A proline in a loop of the target, flanked by a histidine and an aspartate, marked one side of the binding site, and a helix bearing both charged and nonpolar side chains formed the other. The target was a PAS domain-containing protein from Methanoplanus, possibly a single domain of it, and the binder was a nanobody. All structures and binding changes were a model's predictions, not measurements.

Target sequence: MDFLRKKNDQSRLYRFAFHYSPVGICIISHPDFEILEINRSFTEMVCSGADVKGKLFSSVWEKTKERDILMTGIVRNGVFGWERLKLKGPEDSGSVYLVHGVMFDDSYIMISVKIPEET

Starting nanobody, numbered sequentially and not by an antibody scheme: QVQLQESGGGLVQAGGSLRLSCAASGSLFRRMEYGWYRQAPGKQRELVAHSRNPDRLDYADSVKGRFTISRDNAKNTVYLQMNSLKPEDTAVYYCNAVLPLGFGIEENYWGQGTQVTVSS

This is the structural model for those sequences.
């Protein structure tokens, strides 16, 4: 087995797991808050299918108290959630998501979202 | 909370060198941006050097080529290496740390300052 082919096969499986996950996932940089990776589920749930990779995370959710609580929790504590948050895109009144965030390597933030069950 | 403590200031002859240190407390060291500012008597505090991360450094024009900002993650310490010092570099030097929270939100921390005096 070619060492490079084995490594490439593993990377392909990780990309499939990322994009086929039913959980919306977005990875952003710290301190620039640039969108580095975004999966299909996050794009459909939060971005209405728009391709926002490479843009600032402010293009996804506007500044609100709940967004600031999320970001502060992640950056200070390394983890946030799962919590229900109302988060507002640039041209909507806001939607409720179940949100989790984690910081890794002190440089990356992974935000995970689900649509909460109606209760 | 982050606390910053500068050291390494003192009296030096023109053309000499000094290395300033800024020790940062707490667990947030690697998540911070760091800067060195200076303030001469009767003047406004001015940016000298800024480190957004170890690879993205900015310097005031007046110190480019002479001063270098750097970090040691193992010691939670930021440095300012100052070479070819001039009398105009005489000031109190302050360490600054910024915790970026995104989109115009940040937390700022300042040290107490260390005096640098360059004699001709």
């Amino acid at each position: 087995m070619d060492f490079l082919r084995k490594k490439n096969d593993q990377s392909r499986l990780y990309r499939f797991a990322f994009h086929y996950s039913p959980v919306g996932i977005c990875i952003i940089s710290h301190p620039d808050f640039e969108i580095l990776e975004i999966n299909r589920s996050f794009t459909e749930m939060v971005c209405s299918g728009a391709d926002v990779k490479g843009k600032l995370f402010s293009s996804v959710w506007e500044k609100t108290k709940e967004r600031d609580i999320l970001m502060t929790g992640i950056v200070r504590n390394g983890v946030f959630g799962w919590e229900r948050l109302k988060l507002k895109g640039p041209e909507d009144s806001g939607s409720v998501y179940l949100v989790h965030g984690v910081m890794f390597d002190d440089s990356y933030i992974m935000i995970s979202v689900k649509i909460p069950e109606e209760t | 909370q982050v606390q910053l403590q500068e050291s390494g200031g003192g009296l030096v002859q023109a053309g000499g060198s000094l290395r300033l240190s800024c020790a940062a407390s707490g667990s947030l060291f690697r998540r911070m941006e760091y800067g060195w500012y200076r303030q001469a008597p009767g003047k406004q505090r001015e940016l000298v050097a800024h480190s957004r991360n170890p690879d993205r450094l900015d310097y005031a024009d007046s110190v480019k080529g002479r001063f270098t900002i750097s970090r040691d993650n193992a010691k939670n310490t930021v440095y300012l290496q100052m070479n070819s010092l001039k009398p105009e570099d005489t000031a109190v030097y302050y360490c600054n740390a910024v915790l970026p929270l995104g989109f115009g939100i940040e937390e700022n921390y300042w040290g107490q300052g260390t005096q640098v005096t360059v004699s001709s």

At the start, the nanobody's CDR1 reached target Val75, Arg76, Met103 and Asp106, while two CDR2 arginines paired with target Asp32. CDR3 stretched from the loop proline, target Pro31, across the helix that carried target Arg67 to Arg76. Each candidate was built on the best design so far, the incumbent, and compared with it. All replacements were in the nanobody.

## Candidate 1

Arg31→Leu/Phe103→Leu made predicted binding far weaker. Binder Arg31 had formed a salt bridge with target Asp106 and a hydrogen bond to the backbone of target Val75, neither of which a leucine side chain can make. Binder Phe103 had rested against target Phe33, Phe57, Ser58 and Arg67. The variant could not be placed reliably, and either replacement may have been responsible.

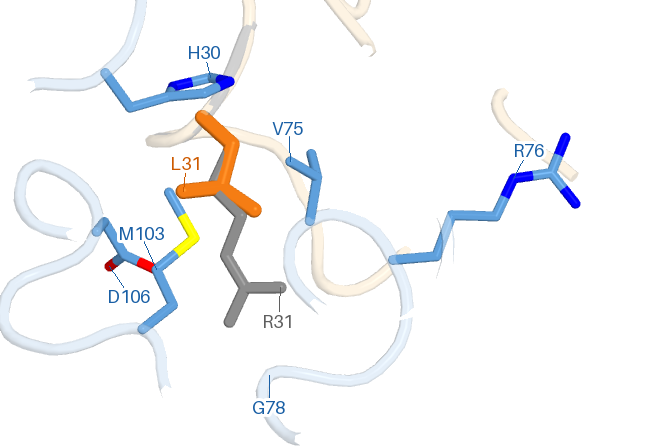
Arg31→Leu is overlaid on the incumbent's pose, with the old side chain gray, the new one orange, and target residues including Val75, Met103 and Asp106 blue. Only one of the repeated predictions is pictured each time, with dashes for its possible hydrogen bonds; the text counts only contacts that most of the models share.

## Candidate 2

With Arg30→Ser/Gly104→Asp, predicted binding was about the same, and the incumbent stayed. Binder Ser30 still touched target Asp106 but lacked the arginine's salt bridge. Binder Asp104 formed a new bridge with target Arg67, where glycine had made no lasting contact, and binder Ile105 left target Lys63. The gain may have offset the losses.

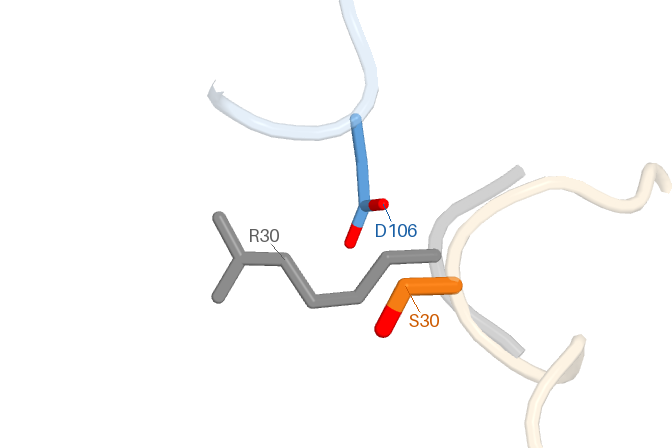
Arg30→Ser is shown beside target Asp106.

## Candidate 3

Arg30→Ser alone gave a poorer predicted binder. It removed the charge that had paired with target Asp106, and no dependable complex emerged. Since candidate 2 differed only by also having Asp104, the comparison suggested that the aspartate had compensated there.

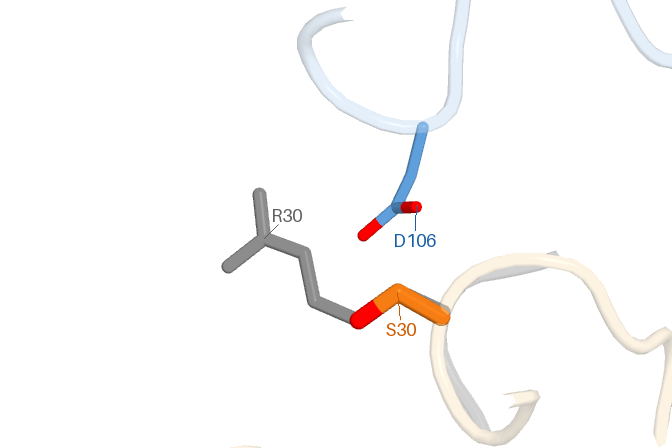
The single replacement Arg30→Ser appears with target Asp106.

## Candidate 4

The Gly104→Asp/Ile105→Leu variant was predicted to bind better and became the incumbent. Binder Asp104 paired with target Arg67 and lay against target Lys63, basic surroundings that apparently outweighed the nearby negative charge of target Asp68. Binder Leu105 kept the isoleucine's contact with target Asp68 but not with Lys63. Elsewhere, binder Tyr109 gained a hydrogen bond to target Arg76. The earlier comparison supported a role for the aspartate, though the leucine's share was unknown.

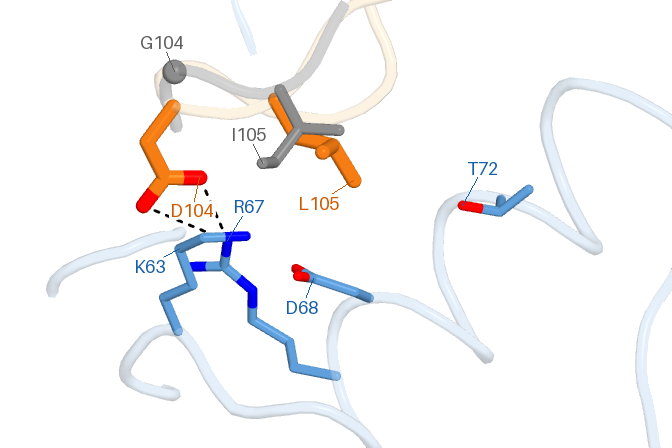
Gly104→Asp/Ile105→Leu is shown among target Lys63, Arg67, Asp68 and Thr72.

## Candidate 5

After Asp104→Phe/Tyr109→Leu, predicted binding was much weaker. Phenylalanine had no charge to offer target Arg67, and leucine had no hydroxyl for a hydrogen bond to target Arg76. Losing polar links at both ends of the helix was a plausible cause, although the modelled complex was too uncertain to show new contacts.

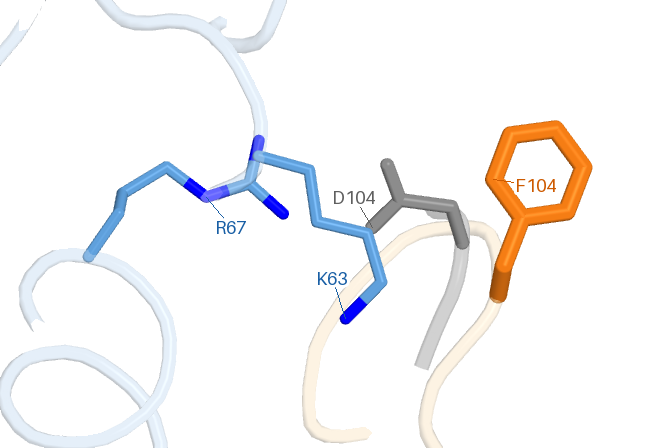
Asp104→Phe is drawn with target Lys63 and Arg67.

## Candidate 6

Leu105→Asn/Glu107→Trp produced a far poorer predicted binder. The leucine that had leaned on target Asp68 became polar, and the glutamate that had bridged to target Arg76 became a bulky, neutral ring. The variant had no convincing placement, so the cost of lost packing could not be separated from that of lost charge.

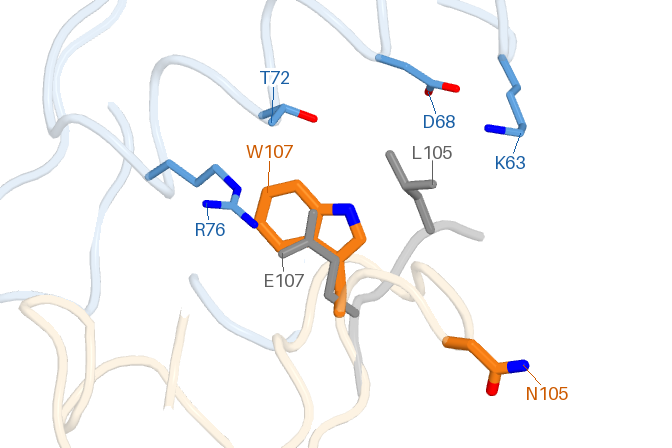
Leu105→Asn/Glu107→Trp is superimposed on the incumbent's pose near target Lys63, Asp68, Thr72 and Arg76.

## Candidate 7

Carrying Leu28→Ala/Arg52→Lys, the nanobody was predicted to bind worse. Binder Ala28 only grazed target Val75 and Arg76, whereas leucine had sat against the arginine. Binder Lys52 preserved the salt bridge to target Asp32 but lost the contact with target Pro31, perhaps for want of arginine's broad, flat tip. Links from binder Arg56 to target Asp32 and from binder Tyr109 to target Arg76 also disappeared.

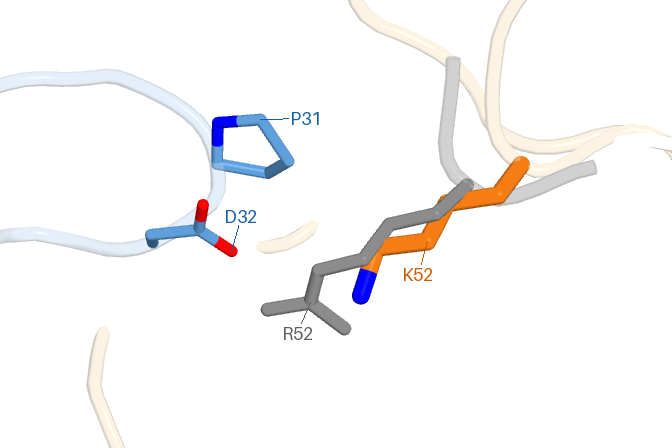
Arg52→Lys appears next to target Pro31 and Asp32.

## Candidate 8

Leu28→Glu/Glu33→Val weakened predicted binding. Binder Glu28 exchanged the leucine's packing against target Arg76 for a salt bridge, and binder Val33 touched target Pro31 as the glutamate had. These contacts did not explain the decline, but they showed that an added charge pair was no guarantee of improvement.

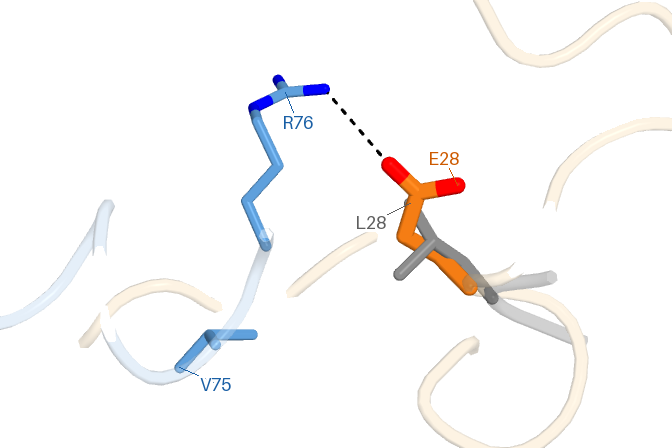
Leu28→Glu is shown with target Val75 and Arg76.

## Candidate 9

For Leu99→Ile/Asp104→Ser, predicted binding was far weaker. Binder Leu99 had nestled against target Val75, but isoleucine, which branches closer to the backbone, only brushed it and Arg76. Binder Ser104 held neither target Lys63 nor Arg67, and binder Pro100 lost target Phe33. A few contacts appeared elsewhere, including binder Phe103 against target Phe57, but they evidently did not make up for the looser hold on the helix.

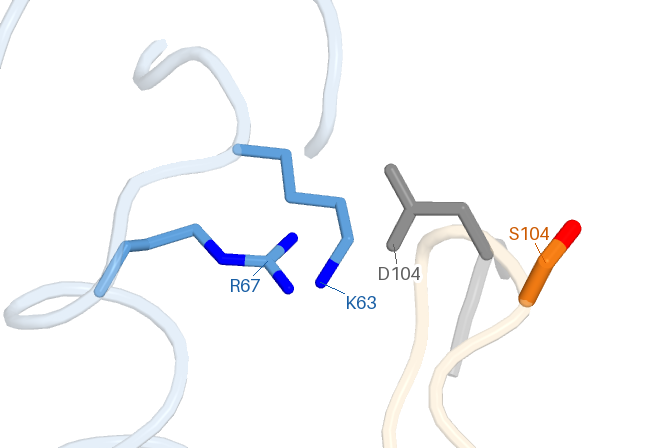
Asp104→Ser is drawn near target Lys63 and Arg67.

## Candidate 10

The pair Arg52→Asp/Leu101→Phe was predicted to bind much worse. Aspartate put a negative charge where arginine had paired with target Asp32, and phenylalanine may have been too large for the leucine's place on target Thr72 and Val75. Both explanations remained inferences, because the model found no trustworthy arrangement.

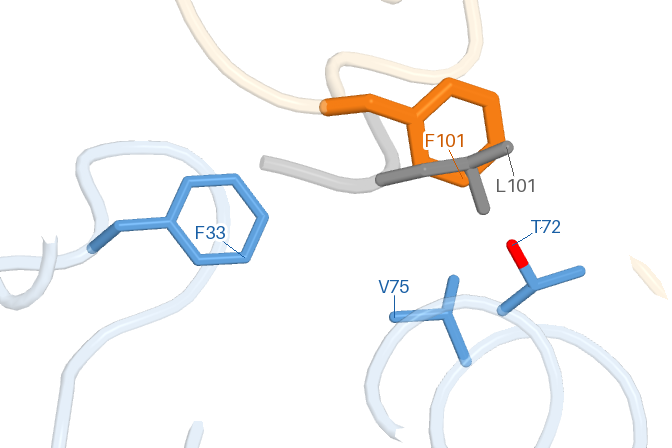
Leu101→Phe is laid over the incumbent's pose beside target Phe33, Thr72 and Val75.

## Candidate 11

Leu99→Tyr/Pro100→His yielded a much poorer predicted binder. Binder Leu99 had covered target Val75, while binder Pro100 had fitted against target His30, Pro31 and Phe33, with a backbone hydrogen bond to that histidine. The variant's position on the target was unresolved. Larger rings may have crowded the site, and losing proline may have loosened CDR3.

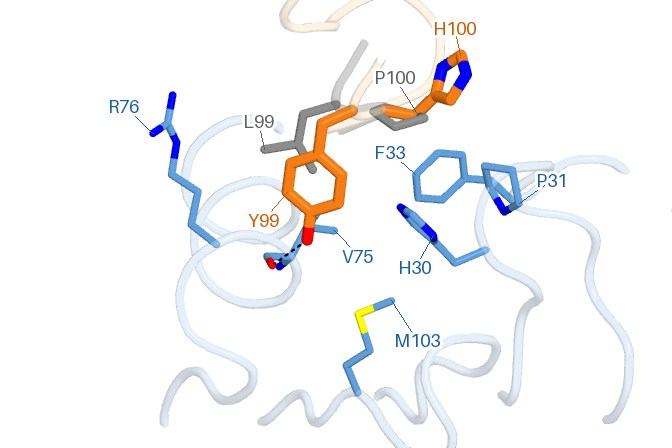
Leu99→Tyr/Pro100→His appears with target residues including His30, Pro31, Phe33 and Val75.

## Candidate 12

Gly102→Ala made predicted binding stronger and was carried forward. Glycine had just reached target Phe33, and alanine added equally light touches on target Arg67 and Met71. Such faint contacts hardly accounted for the gain. The methyl group may have filled a small gap or restricted a flexible stretch of backbone.

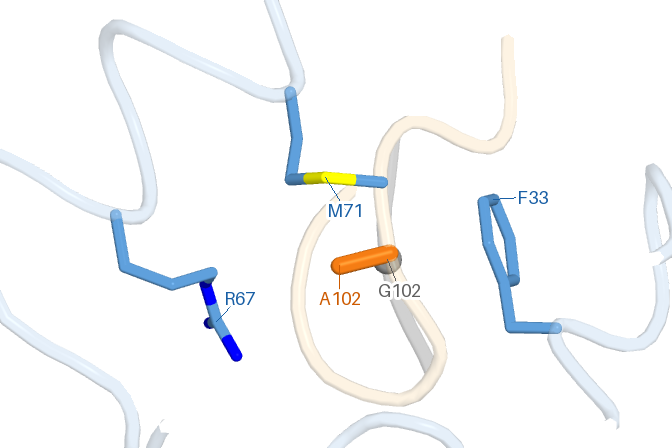
Gly102→Ala is shown among target Phe33, Arg67 and Met71.

## Candidate 13

With Glu33→Ile/Phe103→Pro, the nanobody was a better predicted binder and took over as incumbent. Binder Ile33 set a nonpolar side chain against the ring of target Pro31, which the glutamate had by then only skimmed. Binder Phe103 had lain on target Leu56 in the previous incumbent, whereas proline met target Phe33, and binder Ala102 now settled onto target Met71. Closer nonpolar packing or a stiffer CDR3 could have helped, but neither replacement was tested alone.

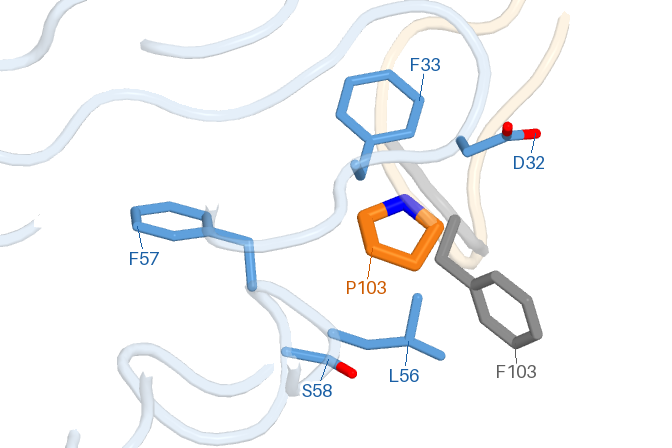
Phe103→Pro is drawn with target Asp32, Phe33, Leu56, Phe57 and Ser58.

## Candidate 14

Arg31→Trp/Leu99→Arg left predicted binding far weaker. Binder Trp31 lay across target His30, Met103 and Asp106 but made neither the arginine's salt bridge nor its hydrogen bond to the target backbone. Binder Arg99 still reached target Val75, but brought a positive charge close to target Arg76, where repulsion was likely. Binder Leu28, Ile33 and Pro100 each lost packing too, suggesting a wider disturbance.

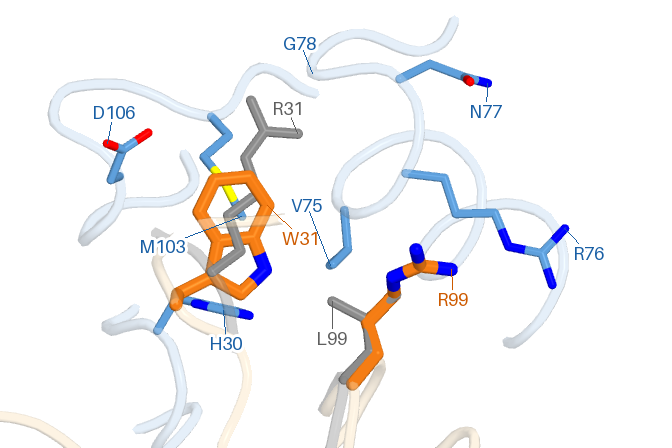
Arg31→Trp/Leu99→Arg is shown with target residues including His30, Val75, Arg76, Met103 and Asp106.

## Candidate 15

The Arg30→Ser/Arg52→Ile variant was predicted to bind about as well as the incumbent and was not kept. Binder Ser30 replaced the salt bridge to target Asp106 with a hydrogen bond. Binder Ile52 gave up the bridge to target Asp32 and scarcely reached target Pro31. Neither arginine seemed essential by this stage, possibly because the replacements adopted since candidate 3 had steadied the interface.

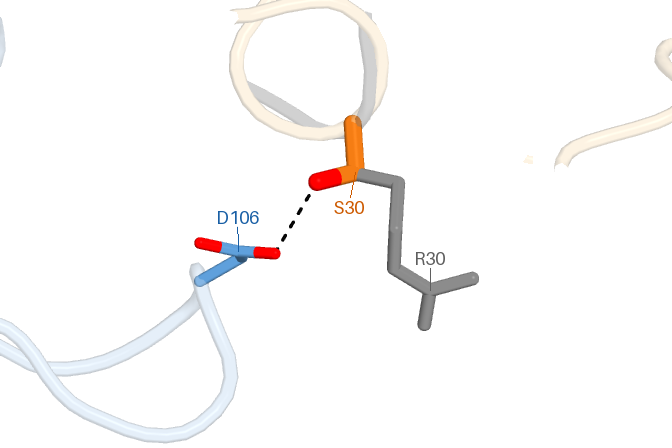
Arg30→Ser is pictured next to target Asp106.

## Candidate 16

Leu28→Asp/Arg31→Trp gave a far poorer predicted binder. Binder Asp28 made no persistent contact where leucine had rested on target Arg76, and binder Tyr109 lost its hydrogen bond to the same residue. Binder Trp31 again touched target Met103 and Asp106 without the arginine's polar bonds. This suggested that bulk could not stand in for those bonds, though the aspartate may have shared the blame.

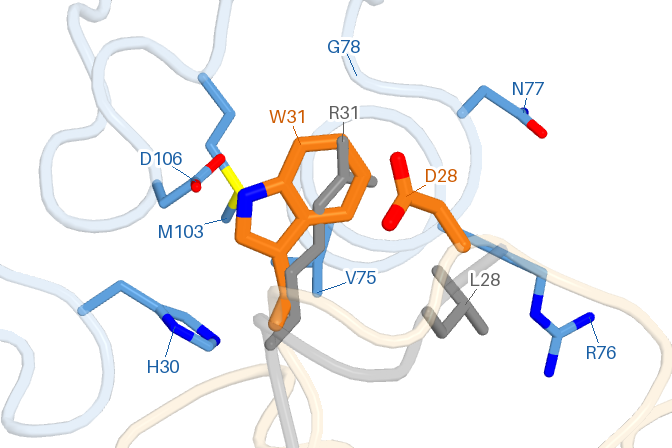
Leu28→Asp/Arg31→Trp appears near target residues including Val75, Arg76, Met103 and Asp106.

## Candidate 17

Asp55→Ser left predicted binding essentially unchanged, so the incumbent remained. Neither side chain at this CDR2 position engaged the target consistently, which probably explained why removing the charge mattered so little.

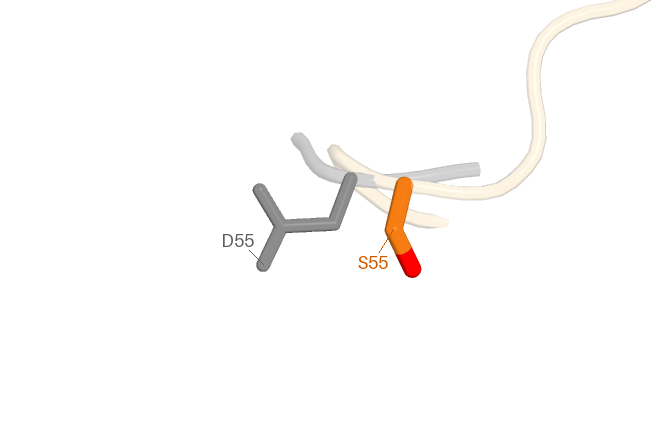
Asp55→Ser is shown with no target residue near enough to draw.

## Candidate 18

Leu57→Thr/Ala102→Ser made little difference to predicted binding and was not adopted. Binder position 57 had no regular contact before or after. Binder Ser102 stayed against target Met71 and added a hydrogen bond to target Asp68. Its neighbours also gained contacts, including a salt bridge from binder Asp104 to target Lys63, while binder Tyr109 lost target Arg76. That loss, or the cost of stripping water from polar groups, may have cancelled the gains.

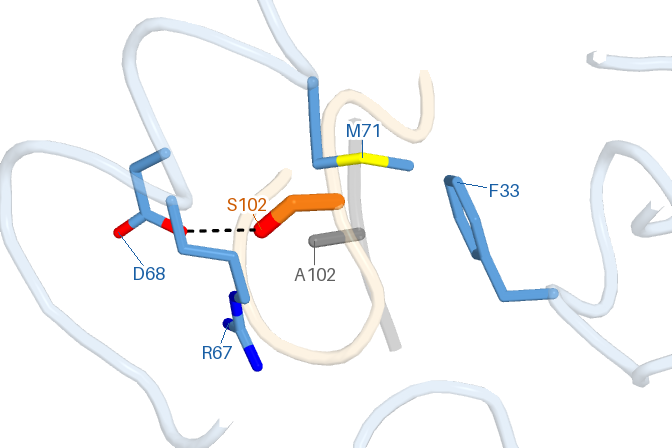
Ala102→Ser is drawn among target Phe33, Arg67, Asp68 and Met71.

## Candidate 19

With Arg30→Ser/Asn53→Thr, predicted binding was stronger, and both replacements were kept. Binder Ser30 again traded the salt bridge to target Asp106 for a hydrogen bond. Binder Thr53 came to rest on target Pro31, where asparagine had made no stable contact, and its methyl group plausibly suited the nonpolar ring. Ser30 had not featured in an earlier improvement, but threonine was never tried alone, so the gain belonged to the pair.

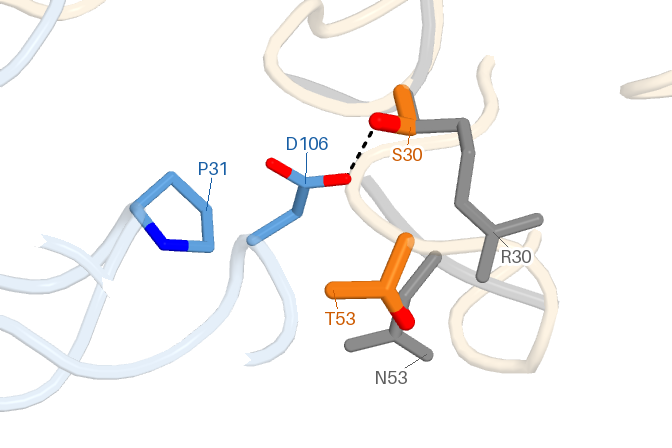
Arg30→Ser/Asn53→Thr is shown with target Pro31 and Asp106.

## The resulting design

Candidate 19 was the best overall and was predicted to bind far better than the starting nanobody. It carried Arg30→Ser/Glu33→Ile/Asn53→Thr/Gly102→Ala/Phe103→Pro/Gly104→Asp/Ile105→Leu.

Final sequence: QVQLQESGGGLVQAGGSLRLSCAASGSLFSRMIYGWYRQAPGKQRELVAHSRTPDRLDYADSVKGRFTISRDNAKNTVYLQMNSLKPEDTAVYYCNAVLPLAPDLEENYWGQGTQVTVSS

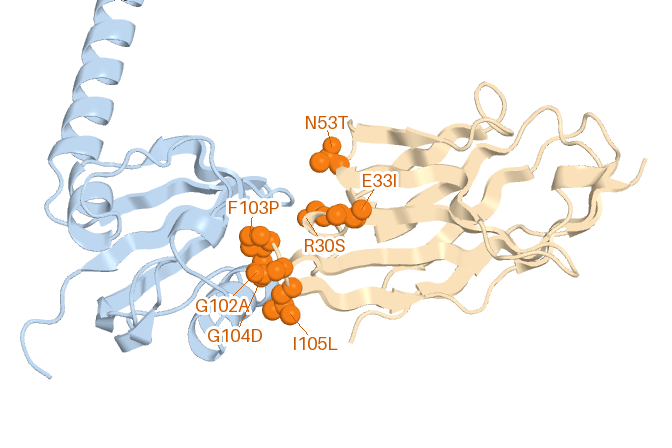
The whole final complex is shown with the target pale blue, the binder pale orange, and side chains that differ from the start as orange spheres.

## What the predictions favored

Around target Pro31 and Phe33, the predictions favored compact, largely nonpolar side chains: binder Ile33, Thr53, Pro100 and Pro103. Along the helix, they favored binder Leu99 and Leu101 on target Val75, and a small residue at binder position 102, alanine or serine, against target Met71.

The preferred polar links were binder Asp104 to target Arg67, and binder Arg31 to target Asp106 and the backbone of target Val75. The best designs surrounded target Arg76 with binder Leu28, Glu107 and Tyr109, combining packing, a salt bridge and a hydrogen bond. The arginines at binder positions 30 and 52 appeared dispensable in the later designs, and position 55 accepted serine.

Poorer predicted binders included those that lost Arg31, Asp104 or Leu28, put aromatic rings at binder positions 99 to 101, or introduced like charges facing target Asp32 or Arg76. Those warnings all came from paired replacements, so they were less certain for any single position. Overall, the predictions favored keeping the main charge pairs and fitting modest side chains closely around them.